Interviewer: The target is a SnoaL-like domain-containing protein from Actinomycetota: MGSDDVETVRSIYEAFARGDVDAVFAAMVDDIEWDESPGMPYGGVYHGREEIVSKVFGPILTDVDGFTAEPDEILPLGEDRVFAQGRHGGRGARGPVDARFVHLWTVRDGKVTRYQQLADTQRFREAVGR

The starting minibinder is: PLSPPQRRFAIQIIHDLGSFIDRLRRADARDSSSSSSSSASAAERRRRRREIREAAGFAEKLLRRLAA

Predicted starting complex, target first:
């Protein structure tokens, strides 16, 4: 139960690392709730692949060359929650991103239903210049 | 320059942005052929056109990055 959910979340990070966007969203429900920290340039709550791509992934990739999210720890937080902490990489117009993150994942029936992101928004904004 | 996985990710995002733009353009075409002219409908069309412009901008920038 808990170890299966951790492996689901780990597979998402691995899919990101290999550039497999279809695999990322295949691990999520169609109406996935994606909560980006308000302090980020992309802050907001988005639902579904189209909103996430247009409001989060698209903008991030235009701001940051070589954007990565590399978890240092992925831990179960009880019945349906998974905690991850790690570091964003890549380079913005003003310097390296090098911002830590916390991601909270809600996993039900083997699929992610909710993602919530917290990050070092000051370092991120300083790197991208906005 | 982008690594092979970073290139793959960008290509997929460009593809998704294109699909999103196509859906919004089809919605605009449907609204233009109807007799509806309410202010709520006009606001929705303005929102869609803004979203199209923004998504197209991201796709163009990503394409330039892939070409570099």
């Amino acid at each position: 139960m808990g170890s299966d959910d951790v492996e689901t979340v780990r597979s998402i990070y691995e899919a990101f690392a290999r550039g497999d966007v279809d695999a990322v969203f295949a691990a999520m429900v169609d109406d996935i709730e994606w909560d980006e920290s308000p302090g980020m340039p992309y802050g907001g709550v988005y639902h579904g692949r189209e909103e996430i791509v247009s409001k989060v992934f698209g903008p991030i990739l235009t701001d940051v060359d070589g954007f990565t999210a590399e978890p240092d720890e992925i831990l179960p937080l009880g019945e349906d929650r998974v905690f991850a902490q790690g570091r964003h990489g890549g380079r913005g117009a003003r310097g390296p991103v090098d911002a830590r993150f916390v991601h909270l994942w809600t996993v039900r029936d083997g699929k992610v239903t909710r993602y919530q992101q917290l990050a070092d928004t000051q370092r991120f904004r300083e790197a991208v210049g906005r | 320059p982008l690594s092979p996985p970073q290139r793959r990710f960008a290509i997929q995002i460009i593809h998704d942005l294109g699909s999103f733009i196509d859906r919004l353009r089809r919605a605009d075409a449907r609204d233009s052929s109807s007799s509806s002219s309410s202010s709520a409908s006009a606001a929705e069309r303005r929102r869609r056109r803004r979203e199209i412009r923004e998504a197209a901008g991201f796709a163009e920038k990503l394409l330039r990055r892939l070409a570099a």

Designer: Every structure and binding effect here is computed, and none is measured.

Interviewer: What do H15R and K61R do? Binder His15, in the first helix, has no steady contact, while Lys61, in the second, rests on target Thr62.

Designer: Computed binding goes up, making this the parent sequence. Arg15 stays clear of the target and Arg61 still meets Thr62, so the contacts don't explain the gain.

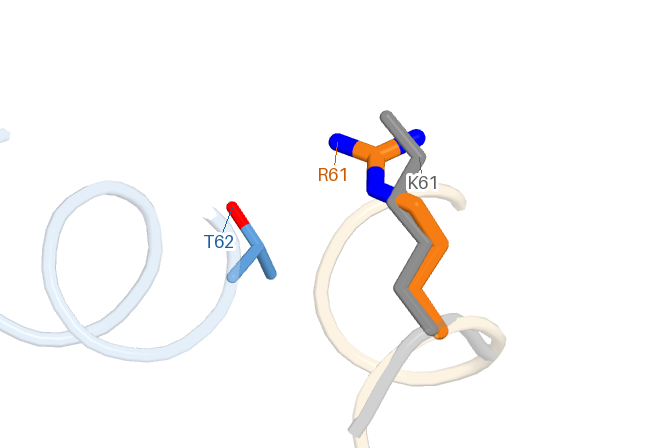
K61R beside target Thr62, with the old side chain gray, the new one orange and the target blue. Only one of the repeated predictions is pictured each time, with dashes for its possible hydrogen bonds; the discussion ignores those that don't recur across predictions.

Interviewer: What about Q12H, L17T, F58D and R65W? In the first helix, Gln12 hydrogen-bonds to the target backbone at Val21 and Asp22, and Leu17 touches Val53 and Ser54. In the second, Phe58 covers target Gly58, Pro59 and Thr62, and Arg65 hydrogen-bonds to the backbone of Leu61 and Thr62.

Designer: The design scores far below the parent, with no reliable pose. Replacing two hydrophobic side chains with polar ones may weaken the packing.

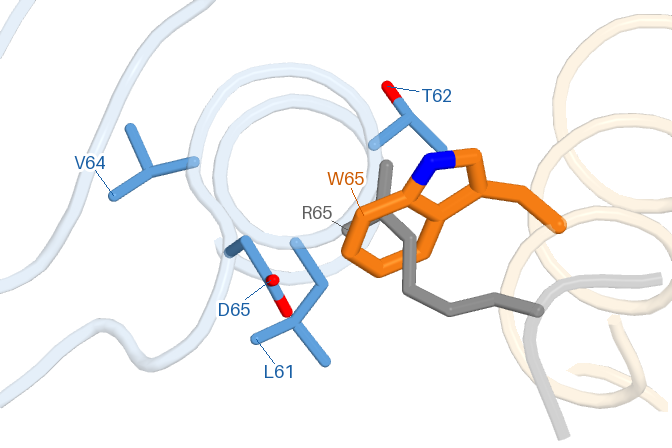
R65W overlaid on the parent's pose, near target Leu61, Thr62, Val64 and Asp65.

Interviewer: And R8I, D16N, E54D and L62A? Binder Arg8 hydrogen-bonds to the target's Arg18 backbone, Asp16 and Glu54 form salt bridges with target Arg49 and Lys55, and Leu62 lies against target Leu61 and Thr62.

Designer: It ranks lower. Ile8 lacks the hydrogen bond, Asn16 keeps only a hydrogen bond to Arg49, and Ala62 loses Thr62. Neither Asp54 nor binder Glu51 holds Lys55, so lost charge pairing probably contributes.

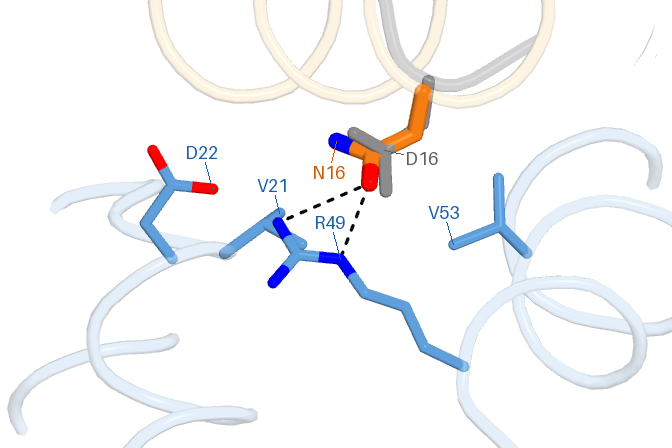
D16N with target Val21, Asp22, Arg49 and Val53.

Interviewer: How do F20V, S39P, E51D and F58R fare? Binder Phe20 touches target Glu50 and Ser54, Ser39 is in a loop without steady contact, Glu51 pairs with target Lys55, and Phe58 covers the Pro59 patch.

Designer: They bring a predicted loss. Asp51 and Arg58 keep their partners and Pro39 stays clear, but Val20 loses Ser54, perhaps because it is too short.

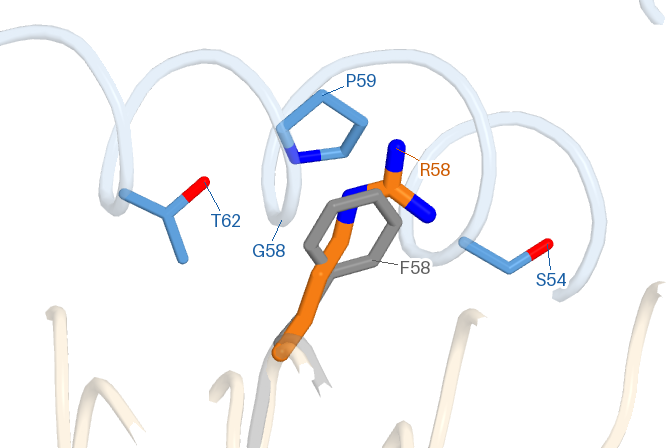
F58R with target Ser54, Gly58, Pro59 and Thr62.

Interviewer: Take F20E, R23K, E51K and R65I. Binder Phe20 and Arg23 meet target Glu50, Glu51 pairs with Lys55, and Arg65 bonds to the target backbone.

Designer: Computed binding goes down sharply. Lys23 keeps the salt bridge, but Glu20 puts a negative charge near Glu50, Lys51 loses its partner, and Ile65 only grazes the target. Mismatched charges and missing hydrogen bonds probably both hurt.

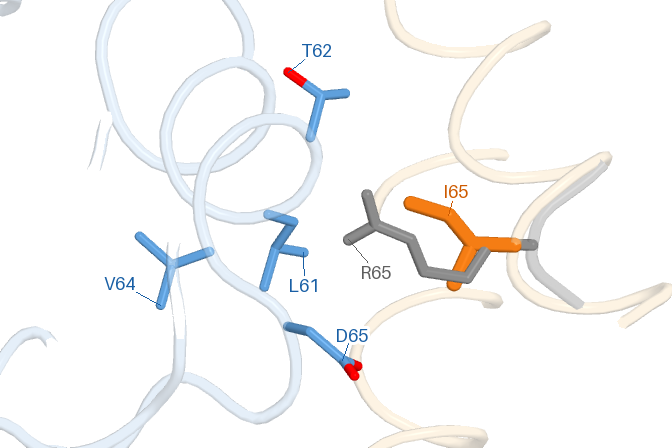
R65I near target Leu61, Thr62, Val64 and Asp65.

Interviewer: What of I11R and F58Y? Binder Ile11, in the first helix, has no steady contact, and Phe58 sits on target Gly58, Pro59 and Thr62.

Designer: The calculation strongly disfavors them and finds no dependable pose. Tyrosine's hydroxyl might crowd the patch, or Arg11 might disturb the binder's fold.

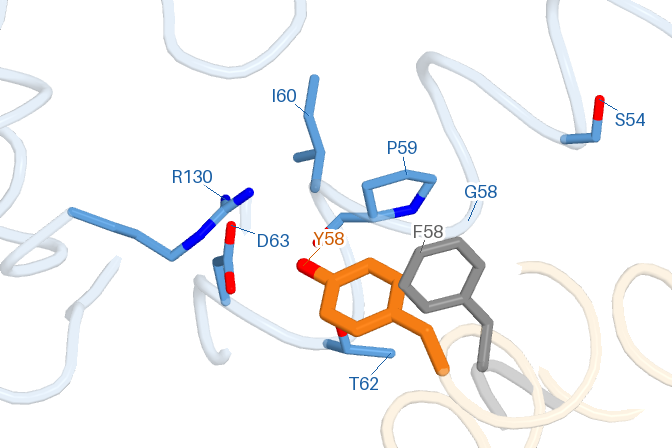
F58Y overlaid on the parent's pose, near target Gly58, Pro59 and Thr62.

Interviewer: And Q6H with L62Y? Binder Gln6 touches Gly66 in a target loop, and Leu62 meets target Leu61 and Thr62.

Designer: This ranks far lower, again with an uncertain pose. A large ring may fit poorly at binder position 62, though His6 could also matter.

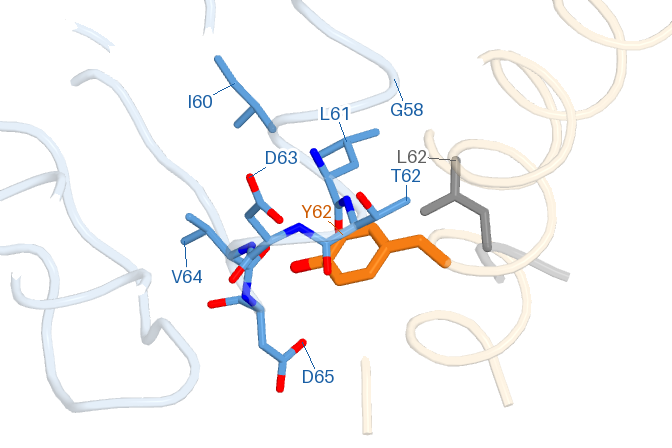
L62Y overlaid on the parent's pose, near target Gly58, Leu61 and Thr62.

Interviewer: Consider R8T, F20K and F58H. Binder Arg8 contacts target Arg18 and Gly19, Phe20 lies on Glu50 and Ser54, and Phe58 covers Gly58, Pro59 and Thr62.

Designer: That is a predicted gain, and the new parent sequence. Thr8 keeps only Gly19. Lys20 retains the packing and hydrogen-bonds to Ser54, despite the like charge of target Lys55 nearby. His58 rests on Gly58 and Pro59 and hydrogen-bonds to Thr62. Both seem to suit hydroxyl-bearing patches, but neither can be credited alone.

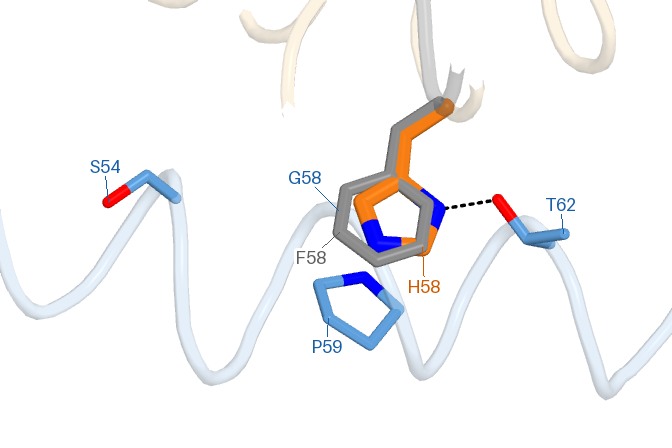
F58H with target Ser54, Gly58, Pro59 and Thr62.

Interviewer: What happens with L2V, I13L, D16S and R65N? Binder Leu2, in the opening loop, brushes target Asp65, and Ile13 nestles among Val21, Val53, Phe57 and Leu61. Asp16 pairs with Arg49, and Arg65 now also reaches the Val64 backbone.

Designer: It scores far below the parent and has no trustworthy pose. Serine lacks aspartate's charge and asparagine lacks arginine's reach, so two polar anchors may weaken together.

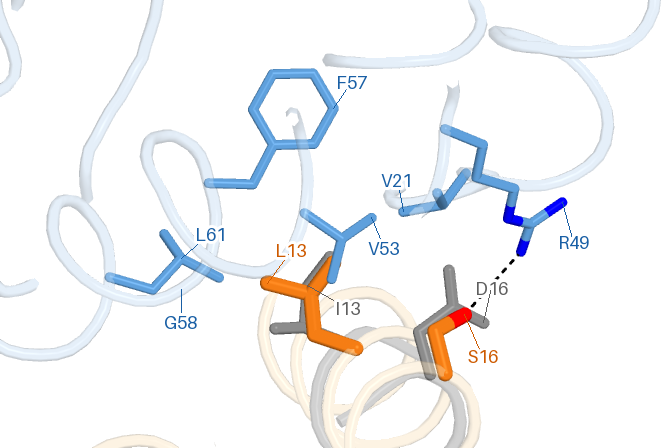
I13L and D16S with target Val21, Arg49, Val53, Phe57 and Leu61.

Interviewer: How about A10G, L17M, K20E and E51D? Binder Ala10 grazes target Leu61, Leu17 and Lys20 meet Ser54, Lys20 also touches Glu50, and Glu51 pairs with Lys55.

Designer: The predicted loss is large, and the pose is unresolved. Glycine may loosen the first helix, and Glu20 may repel target Glu50.

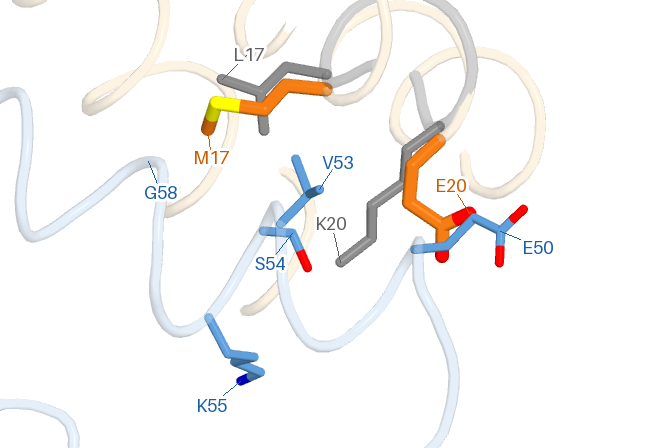
K20E and L17M with target Glu50, Val53, Ser54 and Lys55.

Interviewer: And L17I with R65Y? Binder Leu17 rests on target Ser54, while Arg65 bonds to the backbone of Leu61, Thr62 and Val64.

Designer: Computed binding goes down steeply. Ile17 only skims the target, and Tyr65 trades the backbone bonds for a hydrogen bond and packing with target Asp65. Arginine's several donors probably suit the backbone oxygens at this target helix's end better.

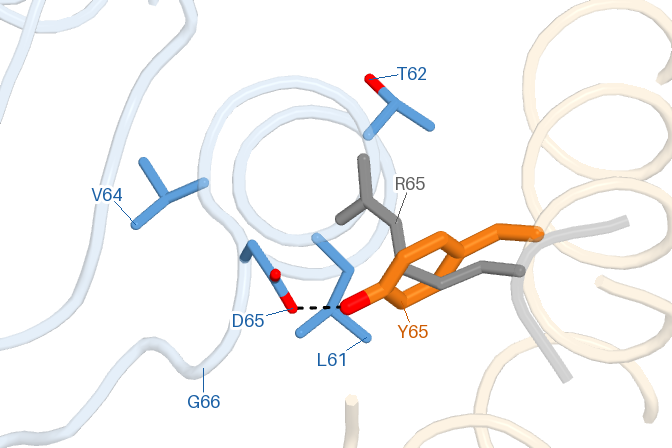
R65Y with target Leu61, Thr62, Val64, Asp65 and Gly66.

Interviewer: What do Q6S and E51W do? Binder Gln6 now just brushes target Gly66, and Glu51 pairs with Lys55.

Designer: They rank far lower. Ser6 remains marginal, Trp51 hardly meets Lys55, and binder Lys20 loses its packing on Ser54. The missing salt bridge is a plausible cause.

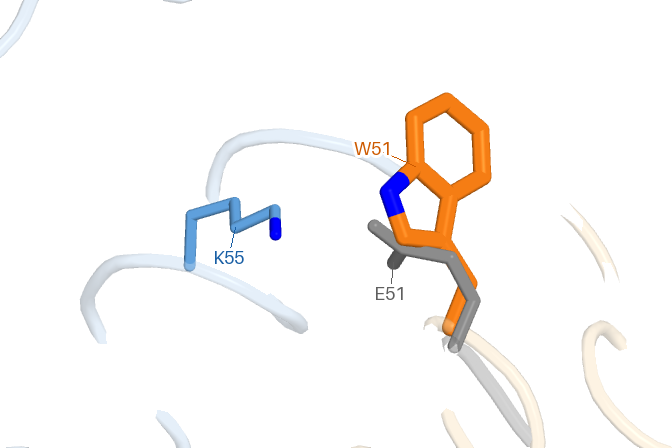
E51W beside target Lys55.

Interviewer: Take F9S, Q12L and D16Q. Binder Phe9 sits among target Phe16, Gly19, Val21, Phe57 and Leu61, Gln12 touches Val21, and Asp16 pairs with Arg49.

Designer: The design is heavily disfavored by the calculation. Ser9 makes just a backbone hydrogen bond to Gly19, Leu12 keeps Val21, and Gln16 hydrogen-bonds to Arg49 without a charge. Vacating the hydrophobic pocket probably costs a lot.

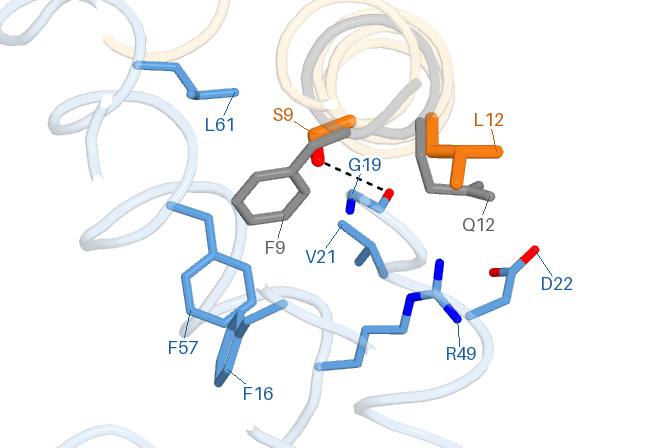
F9S and Q12L with target Phe16, Gly19, Val21, Phe57 and Leu61.

Interviewer: What about D16S with L62Y? Binder Asp16 meets target Arg49 and Val53, and Leu62 touches target Leu61.

Designer: The pair scores far below the parent. Ser16 reduces the salt bridge to a hydrogen bond. Tyr62 adds contacts with target Gly58 and Thr62, but binder His58 loses its bond to Thr62, and Arg65 its bond to Val64, though it gains a salt bridge with Asp65. The ring may displace its neighbors.

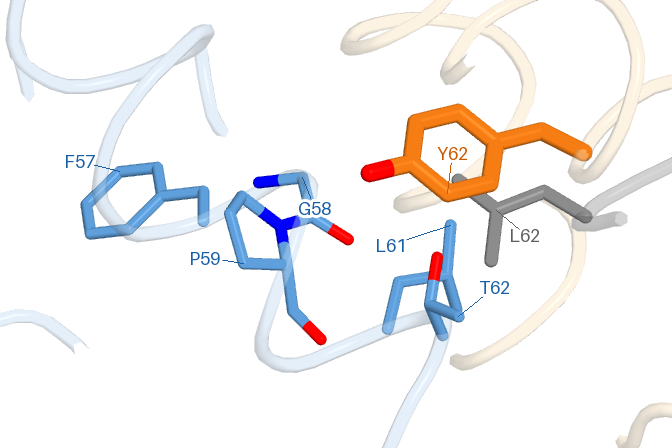
L62Y with target Phe57, Gly58, Pro59, Leu61 and Thr62.

Interviewer: And D16N, L17V, L62F and R65K? The old residues meet target Arg49, Ser54, Leu61 and the backbone around Thr62, respectively.

Designer: There is a large predicted loss, with no credible pose. These look conservative, but lost charge, altered bulk and fewer hydrogen-bond donors may add up.

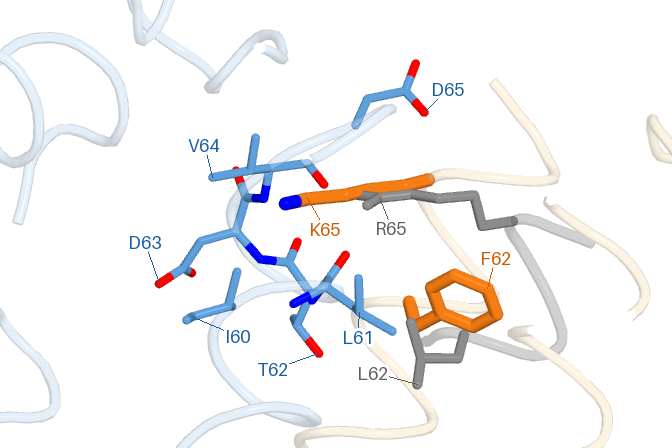
R65K and L62F overlaid on the parent's pose, near target Leu61, Thr62, Val64 and Asp65.

Interviewer: How do T8R, S19L, S37P and L62I fare? Binder Thr8 touches target Gly19 and Leu62 touches Leu61. Ser19, in the first helix, and Ser37, in the loop, have no steady contact.

Designer: Computed binding goes up, and these are carried forward. Arg8 regains the Arg18 backbone bond, Ile62 adds target Gly58, and binder Arg65 gains a salt bridge with Asp65. Those contacts may help, although Leu19 and Pro37, still clear of the target, could act through the fold.

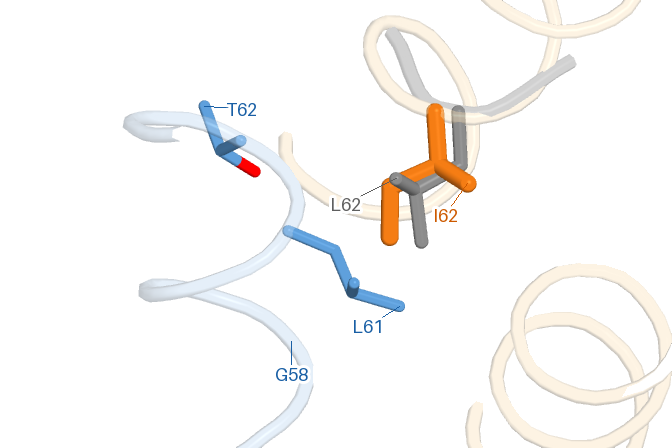
L62I with target Gly58, Leu61 and Thr62.

Interviewer: Which design ranks highest overall?

Designer: That one, far above the start and with a confidently modelled interface. It carries H15R, S19L, F20K, S37P, F58H, K61R and L62I: PLSPPQRRFAIQIIRDLGLKIDRLRRADARDSSSSSPSSASAAERRRRRREIREAAGHAERILRRLAA

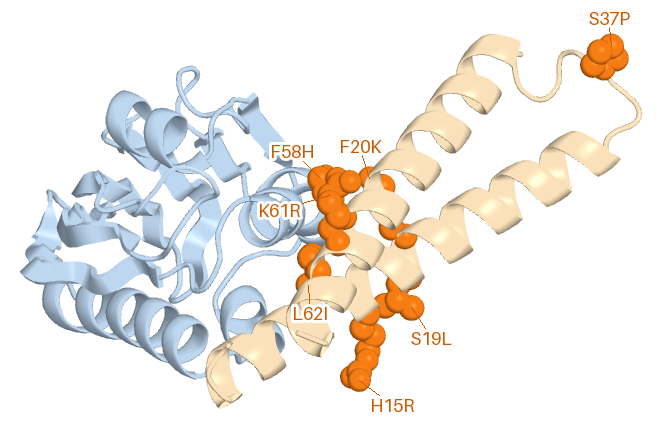
The final complex, with the target pale blue, the binder pale orange and side chains that differ from the start as orange spheres.

Interviewer: What does this target want from a binder?

Designer: The predictions favor hydrophobic Phe9 and Ile13 against target Val21, Phe57 and Leu61, flanked by Leu17 and a leucine or isoleucine at binder position 62. Around them, they favor matched charges: binder Asp16 with target Arg49, Arg23 with Glu50, and Glu51 and Glu54 with Lys55. Binder Arg8 and Arg65 bond to the target backbone, while Lys20 and His58 combine packing with hydrogen bonds to target Ser54 and Thr62.

Designs rank lower when they shrink binder Phe9, neutralize Asp16, replace Leu17 or Arg65, remove the acid at 51, or put an acid at 20 or an aromatic ring at 62. Every mutation comes with others, so each of these preferences is an inference.